Target, a leucine rich repeat variant protein from Stenotrophomonas (possibly a single domain of it): MSLLPLEVNCRSANTGRLAQEGQRMIASAWEFKRLCENESDTSFALRHADDQTWRDILSTYPELARCVAGNKTIPLAIIEQLAASDDVDVRWKIASKRRLDPALMSRLARDSDASVRHRIACNPKVSREVLELLTGDPDEMVAASAQRRLQQV

Starting design, a 70-residue minibinder: MELTKSQLRIFAAEVVILGFPPSASNDETVDEVSRYFGNPELKEALKKYYREFRAAGGKPSDLEDYVDSQ

In silico complex, binder last:
């Protein structure tokens, strides 16, 4: 069985199936680590895992928090955990999520980092109330963006 | 003035959101993004940064990814 026909089938199926479908559950923290390290494959962003596997990833490989934050399927409990990260890049990625509950949205709108607050102003699910709060932001770039966004919503 | 990564992220997001074509003047792009800004040092720092990005062949739509890679 030649490597090329199998790789082409896996790549056609992977390119079309694994990346598009994201159906195979990630079974271990090591498996997710390998997906994140594969620069030619972005399927990590769509793959599912159970809650314990996400917790295992974050406890075993805390450096993968940015990769986990980029995954579109992570459950709300993992989103809440990552919203409290010390890493601005992690909180920034979380601020773009469409599944933020109102309390989490409000907390990130008051984040210490201006780029996180700005990400909330750009969030498709942002409430008018949160946008109005951001128009008074001490960062002039955040305040200007929130004002512009209010005129559009 | 030295730009922070947070400032660059906000700037890059606004450039992409407003949808400037590659043919748009570099300084006019920054002027439009920053028209509500009151800090002239910030505006000048952003102009310098954006000119360098564009001179290196960066397209406006790539700016967010470029800032993330830094």
């Amino acid at each position: 069985m030649s490597l090329l026909p199998l790789e082409v089938n896996c790549r056609s199926a992977n390119t079309g199936r694994l990346a598009q479908e994201g159906q195979r559950m990630i079974a271990s923290a090591w498996e997710f680590k390998r997906l994140c390290e594969n620069e030619s494959d972005t399927s990590f962003a769509l793959r599912h895992a159970d809650d314990q596997t996400w917790r295992d990833i974050l406890s075993t490989y805390p450096e993968l928090a940015r990769c986990v934050a980029g995954n579109k399927t992570i459950p709300l409990a993992i989103i809440e955990q990552l919203a409290a990260s010390d890493d601005v890049d992690v909180r920034w990625k979380i601020a773009s999520k469409r599944r933020l509950d109102p309390a989490l949205m409000s907390r990130l709108a008051r984040d210490s980092d201006a780029s996180v607050r700005h990400r909330i102003a750009c969030n498709p699910k942002v409430s008018r109330e949160v946008l109005e709060l951001l128009t008074g932001d001490p960062d002039e770039m955040v305040a200007a963006s929130a004002q512009r966004r209010l005129q559009q919503v | 003035m030295e730009l922070t990564k947070s400032q660059l992220r906000i700037f890059a997001a606004e450039v992409v959101i407003l949808g400037f074509p590659p043919s748009a003047s570099n300084d006019e792009t920054v002027d439009e993004v920053s028209r509500y800004f009151g800090n002239p040092e910030l505006k000048e720092a952003l102009k310098k940064y954006y000119r360098e990005f564009r001179a290196a062949g960066g397209k406006p739509s790539d700016l967010e990814d470029y800032v993330d890679s830094q």

The site is a mostly helical surface on the target. The binder's first helix lies along it, with Arg9 beside target Asp89 and Trp92, Ile10 against target Ala114, Ser115, His118 and Met141, and Glu14 near target Arg148. A binder loop carrying Tyr36 and Phe37 meets target Glu140, Met141 and Ala144. Substitutions are always in the binder, and residues numbered above 70 belong to the target. Every structure and binding outcome here is computed, and none is measured.

## Round 1: F37W

Per the model, F37W probably enhances recognition of the target. Phe37 packs against Glu140, Met141 and Ala144, whereas the larger indole rests on Met141 alone. Elsewhere, Arg9 adds packing with Asp89, and Leu18 leaves Arg148. Tryptophan may suit the flexible, nonpolar methionine, but the contacts do not clearly explain the gain. This variant becomes the running best.

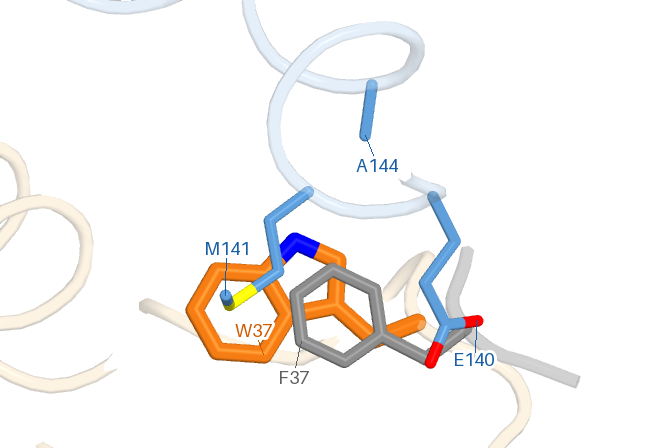
F37W beside target Glu140, Met141 and Ala144, with the old side chain gray, the new one orange and target residues blue. Only one of the repeated predictions is pictured each time, with dashes for its possible hydrogen bonds; the text counts only contacts that most of the models share.

## Round 2: R9P

Predicted binding strength for the R9P variant seems far lower than for the running best. Arg9 forms a salt bridge with Asp89 and lies against Trp92 and Ser115; with proline, no reliable complex emerges. Proline lacks both charge and reach, and may also distort the helix. Arg9 stays.

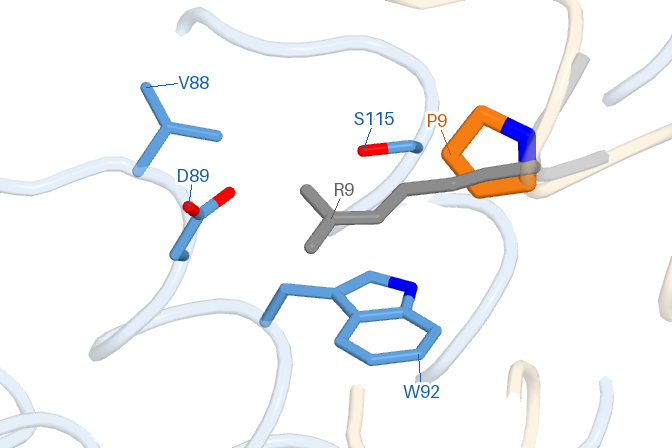
R9P overlaid on the earlier design's pose, near target Asp89, Trp92 and Ser115.

## Round 3: E14T

The E14T variant is set against the running best, and its modelled binding is far inferior. Glu14 hydrogen bonds to His118 and Ser145 and pairs with Arg148, while threonine only packs against Met141. Tyr36 and Trp37 pick up contacts, but Gln7, Gly38 and Leu42 lose theirs. Leaving Arg148 without an acidic partner is a plausible cost. Glu14 is retained.

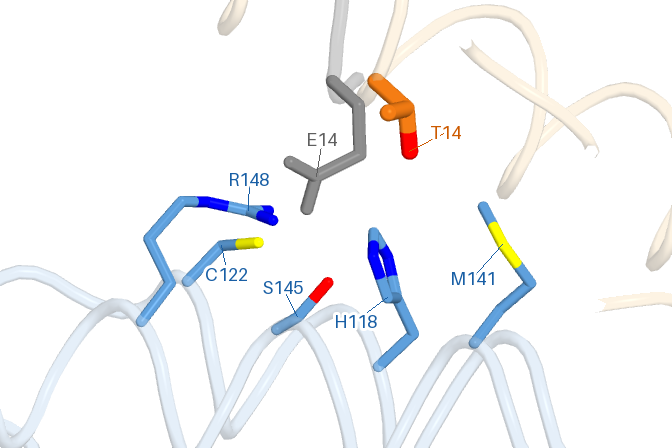
E14T among target His118, Met141, Ser145 and Arg148.

## Round 4: R9N

For R9N, the computed result is a large loss in binding relative to the running best. Asparagine only grazes Asp89 and Ser115, giving up the salt bridge and the packing on Trp92. Polarity alone seems insufficient where a long, positive side chain can serve both an acid and an aromatic ring. The substitution is dropped.

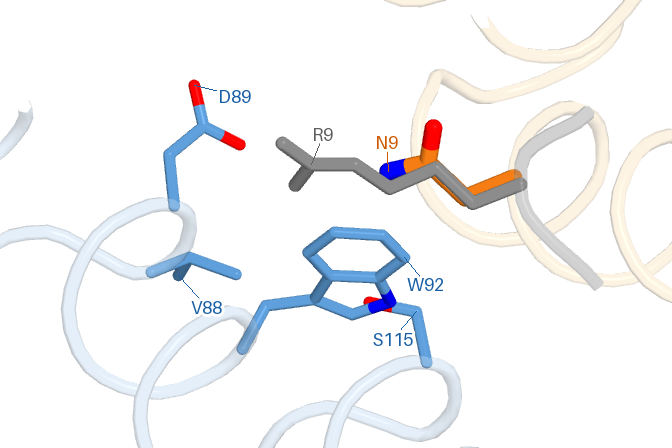
R9N near target Asp89, Trp92 and Ser115.

## Round 5: R35K and D68E

Engineered into the running best, R35K and D68E are predicted to tighten binding. Position 35 has no lasting target contact with either residue. In the fourth helix, Asp68 pairs with Lys93, while the longer Glu68 lies against Trp92. Glu64 loses its salt bridge to Arg119, and Arg9 its extra packing on Asp89. Covering Trp92 may help, though neither substitution is tested alone. Both are carried forward.

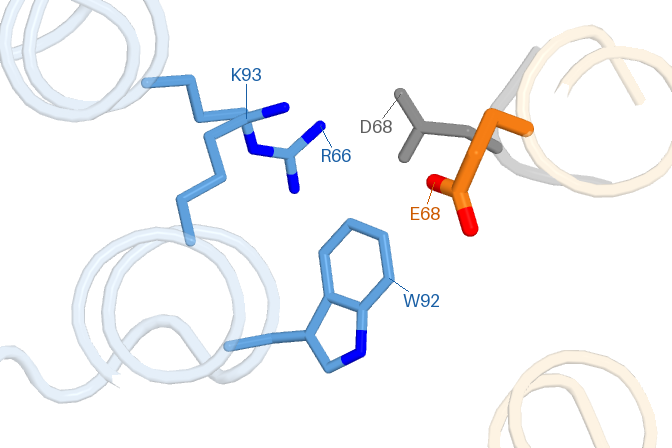
D68E beside target Arg66, Trp92 and Lys93.

## Round 6: I17T and W37F

Per the model, I17T with W37F probably impairs recognition severely. Ile17 only brushes Cys122 and Arg148, and threonine brushes just Arg148. Phe37 keeps Glu140 and Met141 and adds Ala144. These small shifts do not explain so large a drop, although its direction agrees with the earlier preference for tryptophan. Neither is kept.

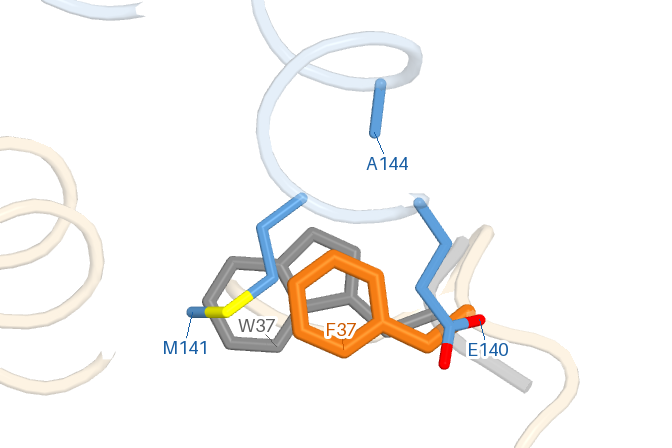
W37F beside target Glu140, Met141 and Ala144.

## Round 7: R9K and E14M

Predicted binding strength with R9K and E14M seems far lower than for the running best, and the binder cannot be placed with confidence. Lysine keeps the charge facing Asp89 but lacks arginine's flat guanidinium group. Methionine cannot reproduce Glu14's polar bonds to His118, Ser145 and Arg148. Either could be responsible, and both are discarded.

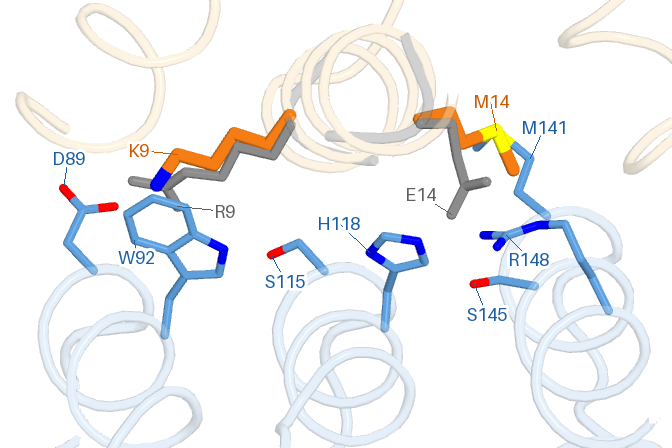
R9K and E14M overlaid on the earlier design's pose, near target Asp89, Trp92, His118 and Arg148.

## Round 8: I10H, E14T and I17D

Set against the running best, the I10H, E14T and I17D variant is far inferior in modelled binding, with no dependable pose. Histidine puts a polar ring where Ile10 nestles among Ala114, Ser115, His118 and Met141, and aspartate adds a short acid at the edge. E14T is already costly alone, so the other effects remain uncertain. The running best stands.

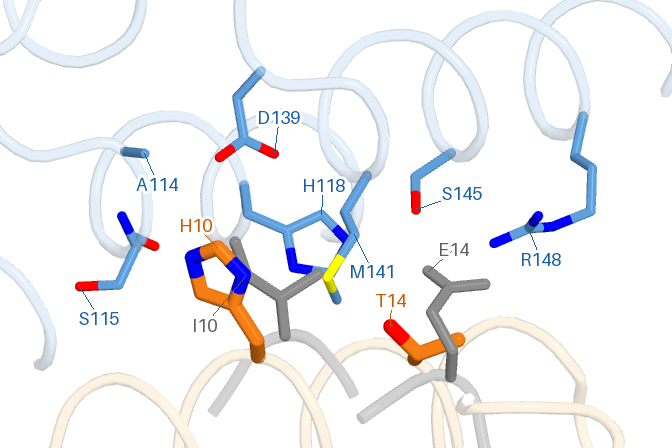
I10H and E14T near target Ala114, Ser115, His118, Met141 and Arg148.

## Round 9: R9D, Y36F and W37Y

For R9D, Y36F and W37Y together, the computed result is a loss in binding. Asp9 faces Asp89 with like charge and only skims Ser115. Phe36 packs against Ala144, Gln147, Arg148 and Gln151, where tyrosine just grazes Ala144, and Tyr37 trades Glu140 for Ala144. Arg148 exchanges Glu14 for Glu32 and regains Leu18, while Ser6 and Glu68 let go of Asp113 and Trp92. Gains at one end of the site may partly offset losses at the other. None is adopted.

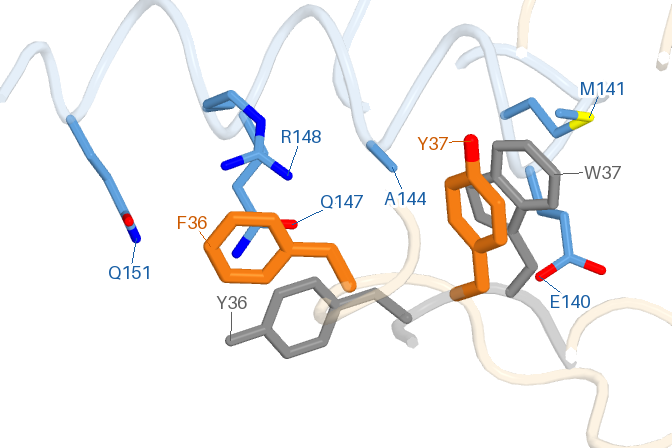
W37Y and Y36F beside target Met141, Ala144, Gln147, Arg148 and Gln151.

## Round 10: I17E

Introduced into the running best, I17E is predicted to preserve binding at about the same level. Isoleucine lightly touches Cys122 and Arg148; glutamate lightly touches Arg148 without forming a salt bridge, perhaps because Glu14 already supplies one. With no clear gain, Ile17 stays.

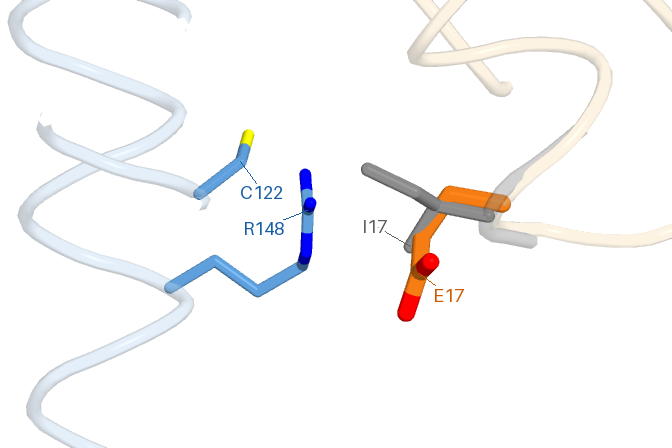
I17E near target Cys122 and Arg148.

## Round 11: I10G, L42V and E68K

Per the model, combining I10G, L42V and E68K probably impairs recognition severely, and no trustworthy pose remains. Glycine removes Ile10's central packing and favors helices poorly. Valine shortens a side chain resting on Met141, and lysine reverses the charge beside Trp92. Losing Ile10 is a likely cause but is not isolated. All are set aside.

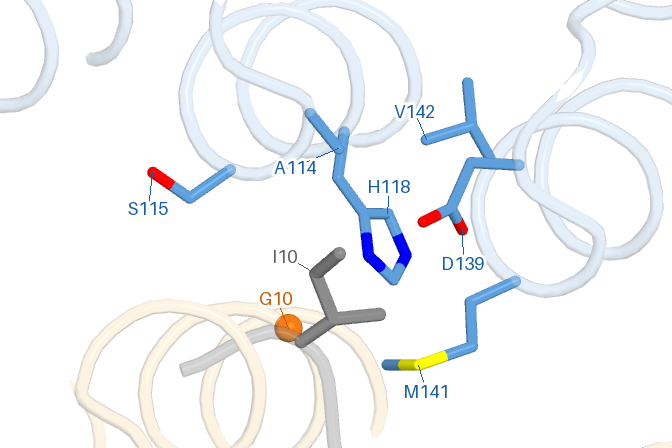
I10G among target Ala114, Ser115, His118 and Met141.

## Round 12: S6D and N39Y

Predicted binding strength with S6D and N39Y seems far lower than for the running best, with no well-defined complex. Ser6 hydrogen bonds to Asp113, which an aspartate would probably repel. Asn39 has a backbone hydrogen bond with Glu140, and a bulky tyrosine could reshape that loop. The effects cannot be separated, and neither substitution is kept.

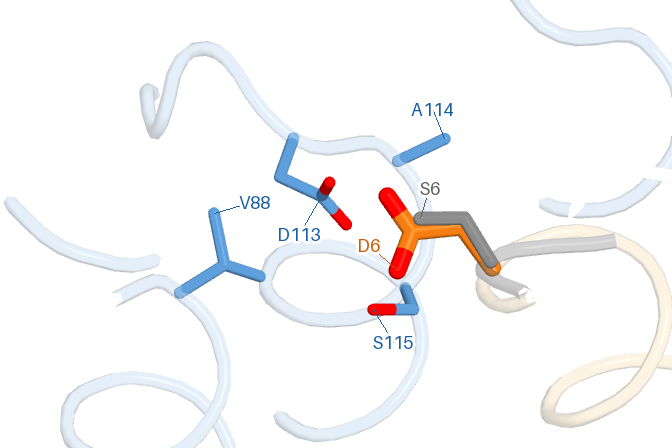
S6D overlaid on the earlier design's pose, near target Asp113, Ala114 and Ser115.

## Round 13: E14Y and Y36F

Compared with the running best, the E14Y and Y36F variant shows far inferior modelled binding. Tyr14 packs against His118, Met141 and Ser145 and hydrogen bonds to the target backbone, but forfeits the Arg148 salt bridge. Phe36 settles against Glu140, Met141 and Ala144. Trp37 gains a hydrogen bond to Asp139, while it, Gly38 and Asn39 leave Glu140. The added packing apparently cannot offset the lost polar bonds. Both are dropped.

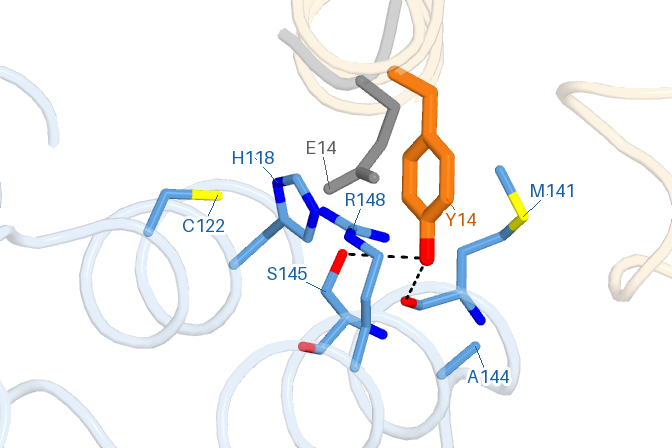
E14Y among target His118, Met141, Ser145 and Arg148.

## Round 14: A13L

For A13L, the computed result is rough parity with the running best in binding. Alanine scarcely reaches His118, whereas leucine packs against His118, Arg119 and Cys122. Glu64 regains Arg119, and Trp37 leaves Glu140. There seems to be room for bulk here but little reward, so Ala13 remains.

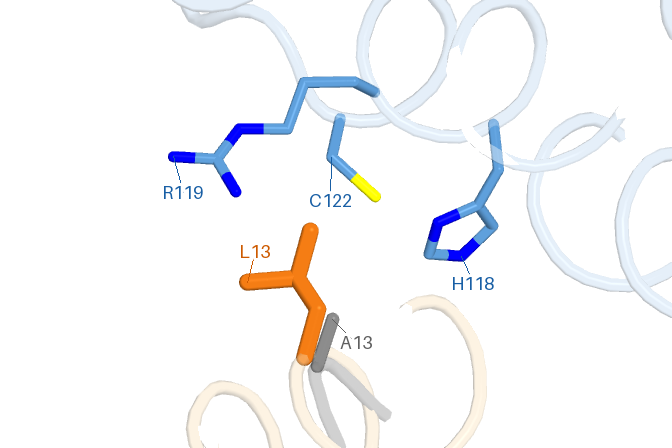
A13L beside target His118, Arg119 and Cys122.

## Round 15: W37F, G38Q and E68S

Engineered into the running best, W37F, G38Q and E68S are predicted to loosen binding greatly. Phe37 keeps Met141 but not Glu140. Gln38 retains the backbone hydrogen bond to Glu140 and adds packing there, while Ser68 hardly reaches Trp92. Leu18 and Glu64 recover their contacts with Arg148 and Arg119. Smaller side chains on Met141 and Trp92, or the loss of a flexible loop glycine, could each contribute. The running best is unchanged.

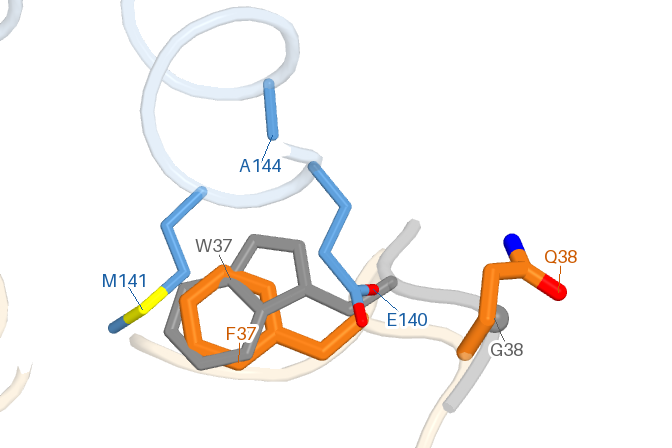
W37F and G38Q beside target Glu140, Met141 and Ala144.

## Round 16: E2K, E14V and I17E

Per the model, E2K, E14V and I17E together probably enhance recognition. Position 2 makes no stable target contact before or after. Val14 gives up glutamate's polar bonds and packs against Met141, while Glu17, one helical turn along, takes over the Arg148 salt bridge. Tyr36 settles onto Glu140, Met141 and Ala144 as Trp37, Gly38 and Asn39 leave Glu140.

Since I17E alone is neutral and the similarly shaped Thr14 is costly, the substitutions may cooperate, with Glu17 freeing position 14 to be nonpolar. A contribution from Lys2 cannot be excluded. All are carried forward.

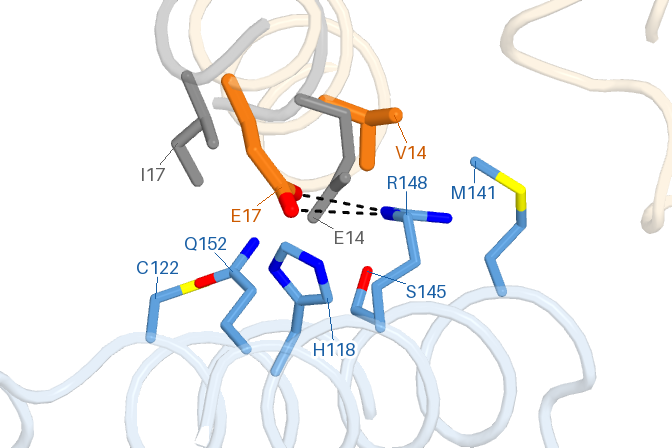
E14V and I17E among target His118, Met141, Ser145 and Arg148.

## Round 17: R9E, L18F and Y36E

Predicted binding strength with R9E, L18F and Y36E seems far lower than for the running best, and no convincing pose is found. Glu9 sets an acid against Asp89, Phe18 adds bulk where leucine rests on Arg148, and Glu36 replaces a packed ring with a charge near Glu140. Repulsion is plausible at both new acids, though neither is isolated. None is retained.

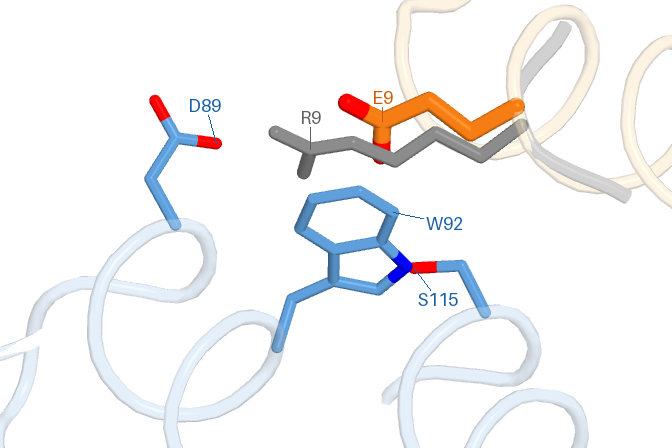
R9E overlaid on the earlier design's pose, near target Asp89, Trp92 and Ser115.

## What the target wants

The best design comes from round 16 and carries E2K, E14V, I17E, R35K, F37W and D68E. Its modelled interface is confident, and its predicted binding is far better than the starting design's.

Final design: MKLTKSQLRIFAAVVVELGFPPSASNDETVDEVSKYWGNPELKEALKKYYREFRAAGGKPSDLEDYVESQ

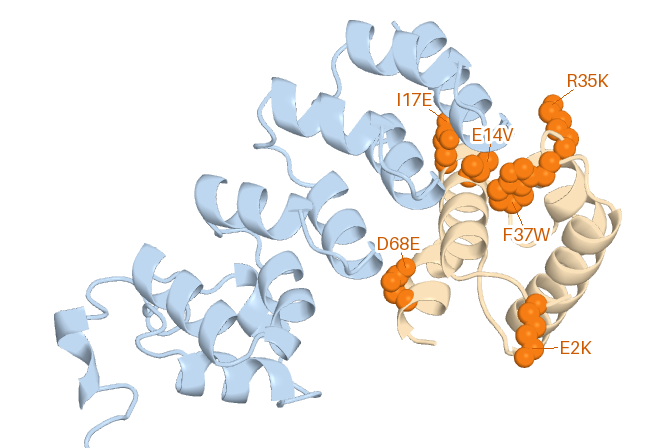
The whole final complex, with the target pale blue, the binder pale orange and side chains that differ from the start as orange spheres.

The predictions favor a nonpolar center around target Met141, formed by binder Ile10, Val14, Tyr36 and Trp37. Tryptophan is preferred to phenylalanine at 37, and in the final model it also hydrogen bonds to Asp139.

At one end, they favor arginine at 9 for Asp89 and Trp92, with Ser6 hydrogen bonding to Asp113 and Glu68 lying against Trp92. At the other, they favor an acid for Arg148, best supplied by Glu17 alongside Val14 and Leu18. Position 13 tolerates leucine without clear benefit.

The predictions argue against replacing Arg9, or removing Glu14 without another partner for Arg148. Less certainly, since these changes come only in combinations, they disfavor glycine or histidine at 10 and acids facing Asp89, Asp113 or Glu140.